Q: A phenylalanine sits among lysines and an arginine in one loop of the target, the phage gp6-like head-tail connector protein from Clostridium. A helical minibinder is designed against this site.

The target sequence is: MSLTTVEKVKSYLQISDSSDYTFIQDLVDYVTEQIENYCSRKFDVATYTETHMCKHKCFPRNTPLKSVISVIRDGMPQNQDTDFKIKGNYIQFNDLKGFTMGGSIVYATDNSIETTITYIAGYDTIPNDLAMAATKLAVIEYKDSRENRLGIEQETEGDVRYTYSKKDSEMPLNISRVLDRYRKVSL

The starting binder is: SLEELRALLEQAENATPDNADAIIERLEDALEEFMPQGFDEKVYQLIDDARESIEYRFKKARQ

Predicted complex (target, then binder):
């Protein structure tokens, strides 16, 4: 899904003309993909099913964690509050009972247990700072596109190097500073 | 920050009986930190492994 809307981009540009709707929608989709790639994540709410090998904690691959639909450990359904609790962005298990693996009883204290989680993660409403960053990025792309069209129509010798230099080198600092708040941290 | 996390993990490797509890608390805070960005799954696992290692190394001294 998109991080901003055509209406927000048009409001920022102070235009009311409907003739650019499809083009601006394409830009909104484009900058949404750019931001997701920059942050290495999705933002929209979705349902995920994942299998992990977990002892006492299971860390969903997608955040922020909203809710847990089901947890199955060693083929056995688990009950929230009795068998597990949600702790911020991860699931904490209370495994006082044993599991059957290979015909023997094993315990999570000594063993990782095959755990399948189905959960909901993402933002119900895109945060305002993220939406504004996406809006600003779309506005930049819109203005660059119109500058290039005007250059083609008016200029006899446009400078292609100028265009490459502007586009390839940077996420603007005022935008990247916001996006870094949402960027997945990796070591 | 990432740099602070790396420093914390190094402190955990070099934990002593005197600072073990403080390092465990900081590791638990990092796991439960309310921040928009979150950590990659592998980073969370690394943090919890460090906490578990400290508890293993010093659990007998407290009991």
């Amino acid at each position: 899904m998109s991080l901003t809307t055509v209406e927000k981009v048009k409001s920022y540009l102070q235009i009311s003309d409907s003739s650019d709707y499809t083009f601006i929608q394409d830009l909104v989709d484009y900058v949404t993909e750019q931001i997701e790639n920059y942050c290495s994540r999705k933002f929209d709410v979705a349902t995920y099913t994942e299998t992990h090998m977990c002892k006492h904690k299971c860390f969903p691959r997608n955040t922020p964690l909203k809710s847990v639909i089901s947890v199955i450990r060693d083929g056995m359904p688990q009950n929230q509050d009795t068998d597990f609790k949600i702790k911020g962005n991860y699931i904490q298990f209370n495994d006082l009972k044993g599991f059957t693996m290979g015909g023997s009883i094993v315990y999570a204290t000594d063993n990782s247990i095959e755990t399948t989680i189905t959960y909901i993660a993402g933002y119900d409403t895109i945060p305002n700072d993220l939406a504004m960053a996406a809006t600003k990025l779309a506005v930049i792309e819109y203005k660059d596109s119109r500058e290039n069209r005007l250059g083609i129509e008016q200029e006899t010798e446009g400078d292609v190097r100028y265009t490459y230099s502007k586009k390839d080198s940077e996420m603007p600092l005022n935008i990247s500073r916001v996006l870094d708040r949402y960027r997945k941290v990796s070591l | 920050s990432l740099e602070e996390l790396r420093a914390l993990l190094e402190q955990a490797e070099n934990a002593t009986p005197d600072n073990a509890d403080a390092i465990i608390e900081r590791l638990e805070d990092a796991l439960e930190e309310f921040m928009p960005q979150g950590f990659d799954e592998k980073v969370y696992q690394l943090i919890d492994d460090a906490r578990e290692s400290i508890e293993y190394r010093f659990k007998k001294a407290r009991q």

How do the two meet?

A: The structures and outcomes here all come from computation, not from experiment. The binder's second and third helices flank that phenylalanine, the target's F59. Its first helix and the loop after its second meet the target's tail, V185 to L187.

Q: Each step edits the binder, starting from the current lead. In which direction does E41D push predicted binding?

A: Nowhere; it stays about level. At the start of the third helix, the shorter aspartate keeps glutamate's salt bridge to the target's R61 and also touches F59. Either acid appears to serve, and the starting design remains the current lead.

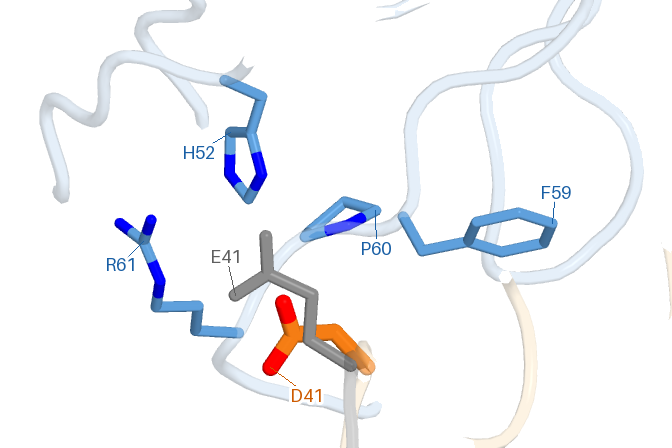
E41D is shown near the target's F59 and R61, with the old side chain gray, the new one orange and target residues blue. In every panel, a dashed line is a polar contact in that particular model; the description keeps to bonds found in a majority of the models.

Q: What happens to binding if we go with Q37D/Y44F?

A: It is predicted to weaken, so neither edit is kept. The binder's loop residue Q37 lies against the target's R181, Y182 and V185, while its Y44 rests on F59. The edits shorten and charge the first and strip a hydroxyl from the second. The variant cannot be placed reliably, so its contacts offer no explanation.

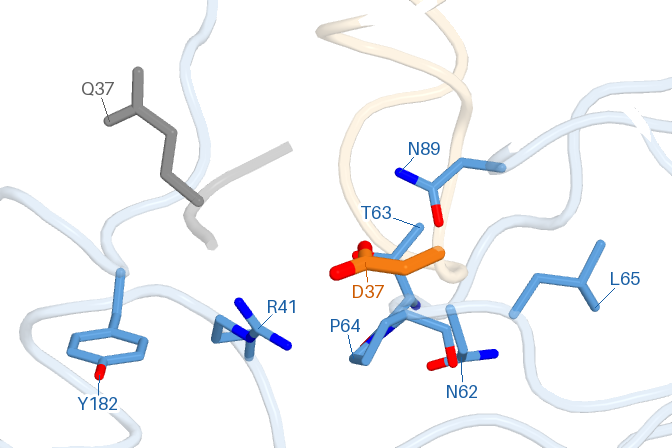
Q37D is shown near the target's R41, N89 and Y182, with the variant laid onto the earlier design's pose.

Q: Does P36K/F39P/V43S/R51K raise, lower or preserve binding?

A: It lowers predicted binding sharply and is dropped. In the current lead, P36, F39 and V43 touch the target's Y182, V185 and L187 respectively, and R51 sits near the like-charged K57. Moving a proline within the loop and losing nonpolar surface could both hurt, but no dependable pose emerges to check this.

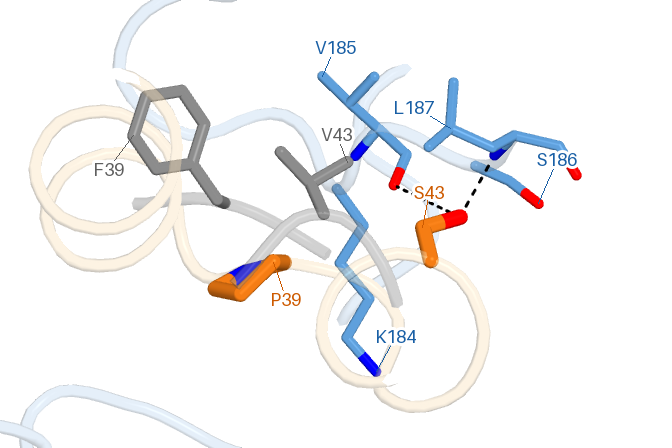
V43S and F39P are shown beside the target's K184 through L187.

Q: Which way does F39I move the prediction?

A: Upward, and this becomes the current lead. The binder's F39 rests on the target's V185, whereas isoleucine only grazes K184 and V185. The pose shifts: the binder's E28 and E32 reach F59, and E32 trades its salt bridge with K87 for one with K57. The smaller side chain may help by letting the binder resettle.

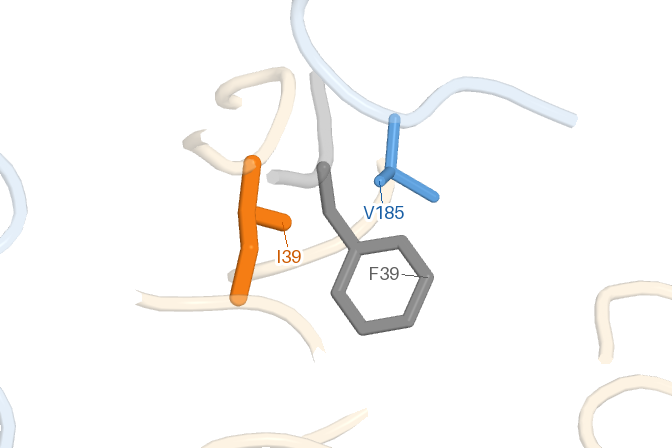
F39I is shown beside the target's V185, with the old binder laid onto the new pose.

Q: And if we go with Q37L/D40S?

A: Predicted binding gets much weaker, and the pair is discarded. The binder's Q37 now hydrogen-bonds to the backbone of the target's D180 and R183, which a leucine side chain cannot do. Its D40 pairs backbone to backbone with V185 and touches S186. Losing the glutamine's bonds is a plausible cause, but the edits come together and the variant's placement is uncertain.

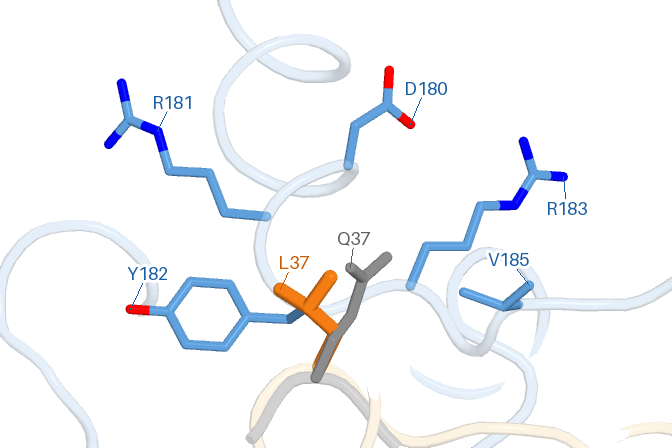
Q37L is shown beside the target's D180, R183 and V185.

Q: Is binding raised, lowered or preserved by R6H/E32D?

A: Lowered, in the prediction, so the current lead stands. Histidine in the first helix still touches the target's L187, as arginine does. In the second helix, aspartate keeps E32's contacts with F59 and Y90 but loses the salt bridge to K57. It may be too short to reach, though R6H could share the blame.

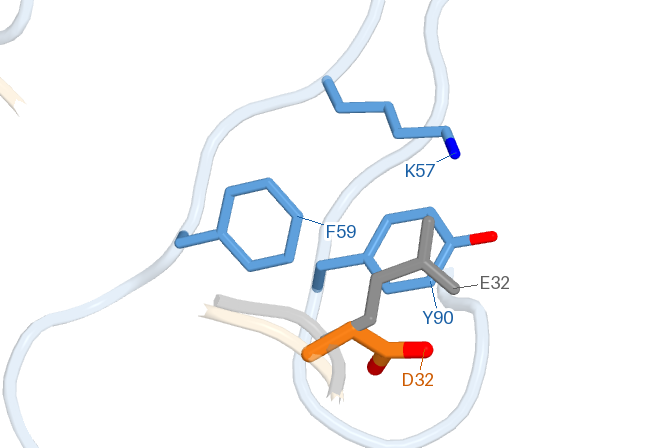
E32D is shown with the target's K57, F59 and Y90.

Q: In which direction does P36L/D40P/Y44F/Q45N push binding?

A: Steeply downward, as modelled, and all are left behind. The binder's P36 only skims the target, but D40 pairs with V185's backbone, and proline has no amide hydrogen to offer there. Phenylalanine lacks the hydroxyl Y44 uses to bond with the target's H52 and F59 backbone, and asparagine may fall short of Q45's partner, R61. Without a trustworthy pose, these remain possibilities.

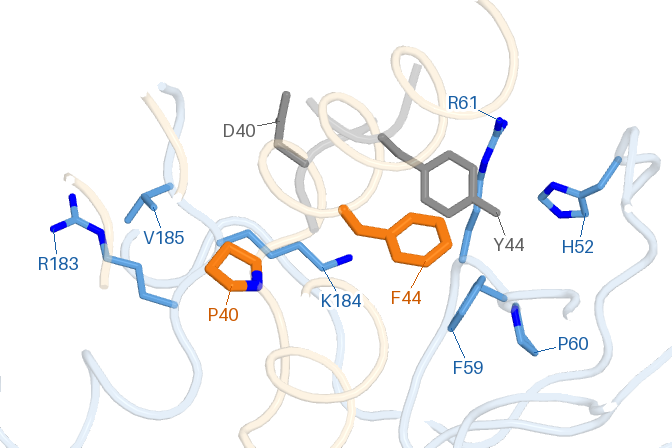
Y44F and D40P are shown with the target's H52, F59, R61 and V185.

Q: What happens with L46K?

A: Very little; predicted binding is roughly unchanged, and the edit is not kept. Leucine and lysine at this third-helix position both just brush the target's L187. A contact so marginal seems to tolerate a charge.

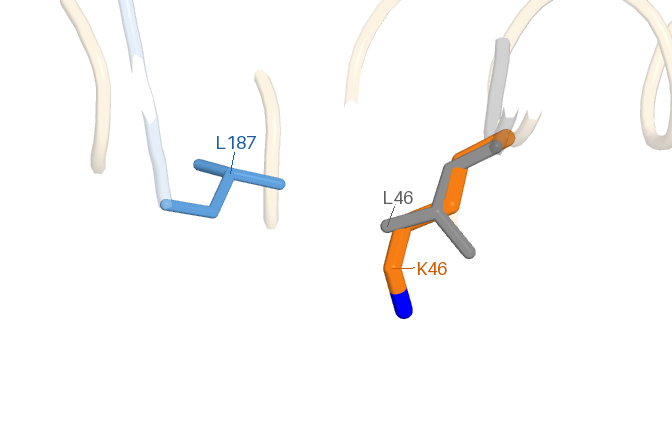
L46K is shown beside the target's L187.

Q: Does E32K/E55Q raise, lower or preserve binding?

A: It lowers the computed binding, so we stay with the current lead. The binder's Q55 keeps E55's contacts with the target's K55 and S112. Its K32 still lies on F59 and Y90, but puts a positive charge beside K57 in place of a salt bridge. Although the binder's E28 picks up that bridge, repulsion is a likely cost.

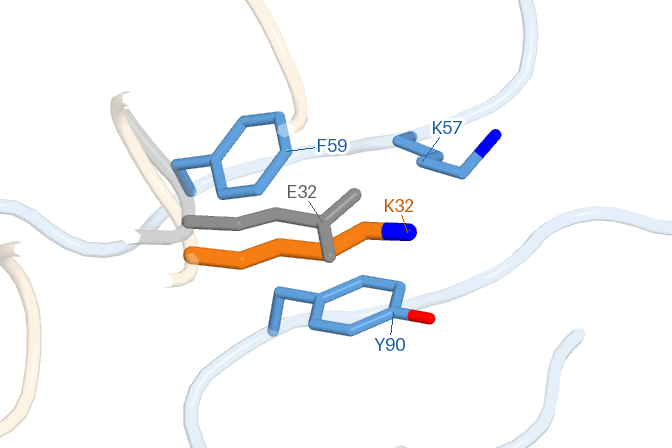
E32K is shown with the target's K57, F59 and Y90.

Q: Which way does L5M push things?

A: Downward, by prediction, and leucine stays. Both side chains touch the target's L187 from the first helix, while elsewhere the binder's Y44 loses its hydrogen bond to H52. Flexible methionine may fit less snugly, but the local contacts do not explain the drop.

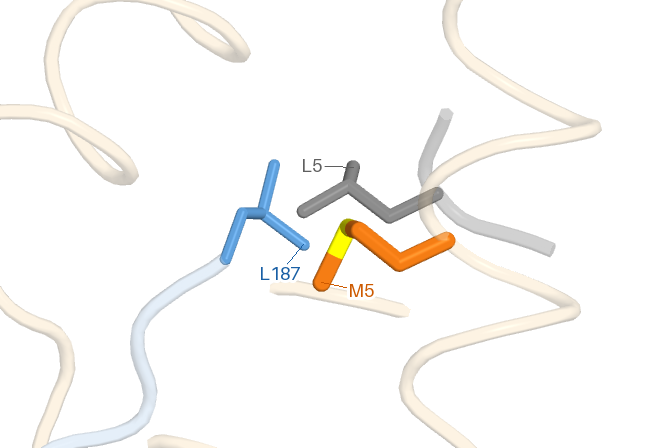
L5M is shown beside the target's L187.

Q: What becomes of binding if we go with N19T/V43A?

A: It is predicted to improve greatly, and both edits enter the current lead. Binder position 19 has no lasting target contact with either side chain. At 43, valine touches the target's S186 and L187, and alanine only L187. Meanwhile the binder's D21 gains a salt bridge to K55, and I24 and E25 settle against that lysine. Less bulk at 43 may let the second helix lean in, but N19T could also contribute.

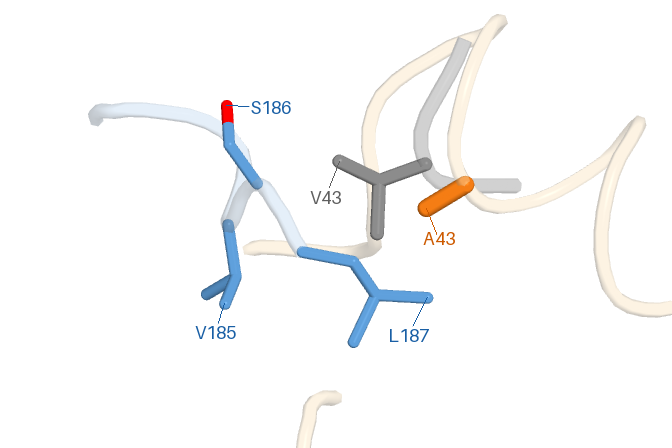
V43A is shown with the target's V185, S186 and L187.

Q: Is binding raised, lowered or preserved by F34L/K42E?

A: Lowered a great deal in the model, so both are rejected. The binder's F34, ending the second helix, lies against the target's V185, which leucine scarcely reaches. Position 42 holds no regular contact with either charge. Some contacts return around F59, but those of D21, I24 and E25 with K55 vanish. The ring may brace that arrangement, though the charge reversal could matter too.

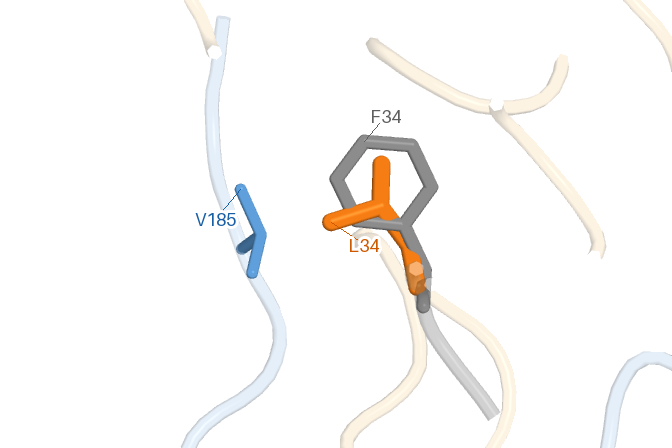
F34L is shown beside the target's V185.

Q: In which direction does L9I/I39V/D40T/Y44W push binding?

A: Upward, the prediction says, making this the current lead. Binder position 9 still only grazes the target's L187. V39 sits more fully on V185 than isoleucine does. T40 keeps the backbone pairing with V185 and adds contact with K184, while losing a hydrogen bond to S186. W44 gives up tyrosine's bond to the F59 backbone but lies against both F59 and R61, where a broad ring suits aromatic and arginine neighbors. Better packing may outweigh the lost polar contacts, including the binder's E41 bridge to R61, but no edit earns the credit alone.

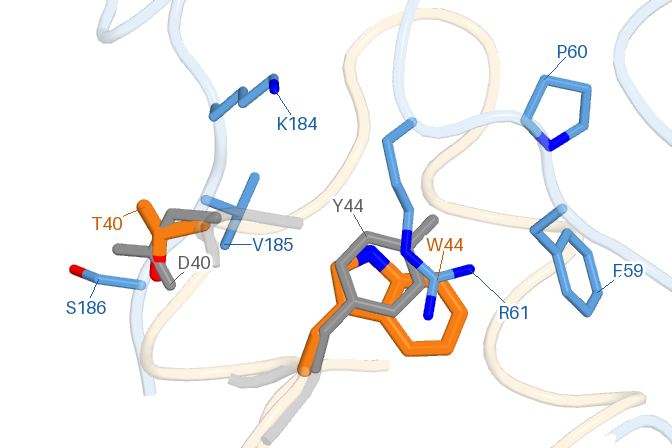
D40T and Y44W are shown with the target's F59, R61 and K184 through S186.

Q: What happens if we go with R62W/Q63S?

A: Predicted binding stays about the same, and the current lead is unchanged. Neither original residue at the binder's C-terminus holds on to the target. Tryptophan gains a hydrogen bond and packing with the target's N111, while serine stays free. An extra contact at a probably mobile end seems to add little.

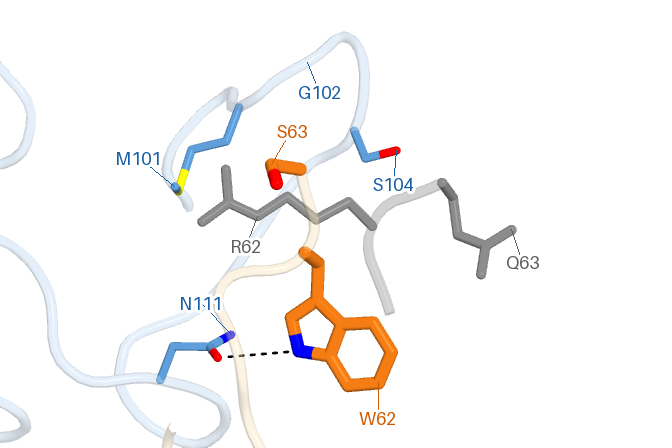
R62W and Q63S are shown near the target's M101, S104 and N111.

Q: Does E28Q/E32S/A43G/E55P raise, lower or preserve binding?

A: It lowers predicted binding markedly, and none is kept. The binder's Q28 loses E28's hydrogen bonds to the target backbone from K55 to K57. S32 loses the salt bridge to K57 and the hydrogen bond to Y90. G43 hardly reaches L187, and P55 lets go of S112. Glycine and proline can also destabilize helices, so the loss may have several causes.

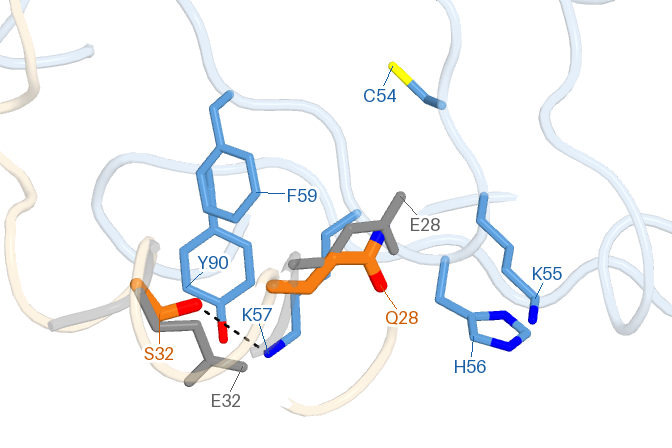
E28Q and E32S are shown with the target's K55, H56, K57, F59 and Y90.

Q: Which design is best overall?

A: The one carrying L9I/N19T/F39V/D40T/V43A/Y44W. It has a confidently modelled interface and is predicted to bind far better than the start.

Its sequence is: SLEELRALIEQAENATPDTADAIIERLEDALEEFMPQGVTEKAWQLIDDARESIEYRFKKARQ

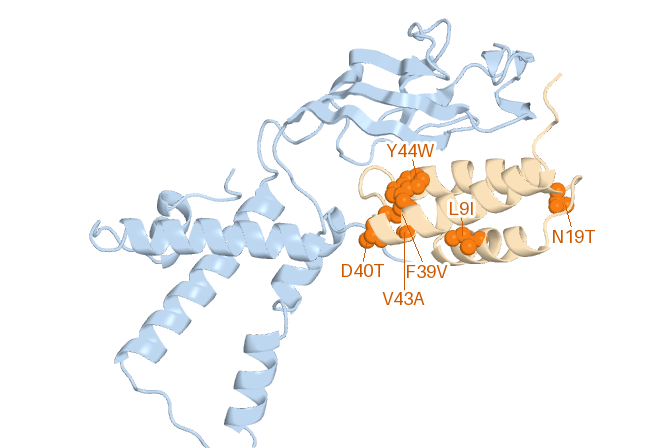
The final complex is shown with the target pale blue, the binder pale orange and side chains that differ from the start as orange spheres.

Q: What does this target want from a binder?

A: The predictions favor an acidic second helix facing the target's K55 to K57, with aspartate at binder position 21 and glutamates at 25, 28 and 32. Around the target's F59 and R61, they favor nonpolar packing from the binder's L31 and W44.

Along the target's tail, they favor Q37 for backbone hydrogen bonds, a residue at 40 that can pair with V185's backbone, and nonpolar side chains of the right size: leucine at 5, phenylalanine at 34, valine or isoleucine at 39 and alanine at 43. Binder positions 41, 46, 62 and 63 look more tolerant.

They disfavor methionine at 5, a shorter or positive side chain at 32, replacing Q37, and new prolines in the contact loop or third helix. Apart from the methionine, those warnings rest on combined edits, so each is an inference.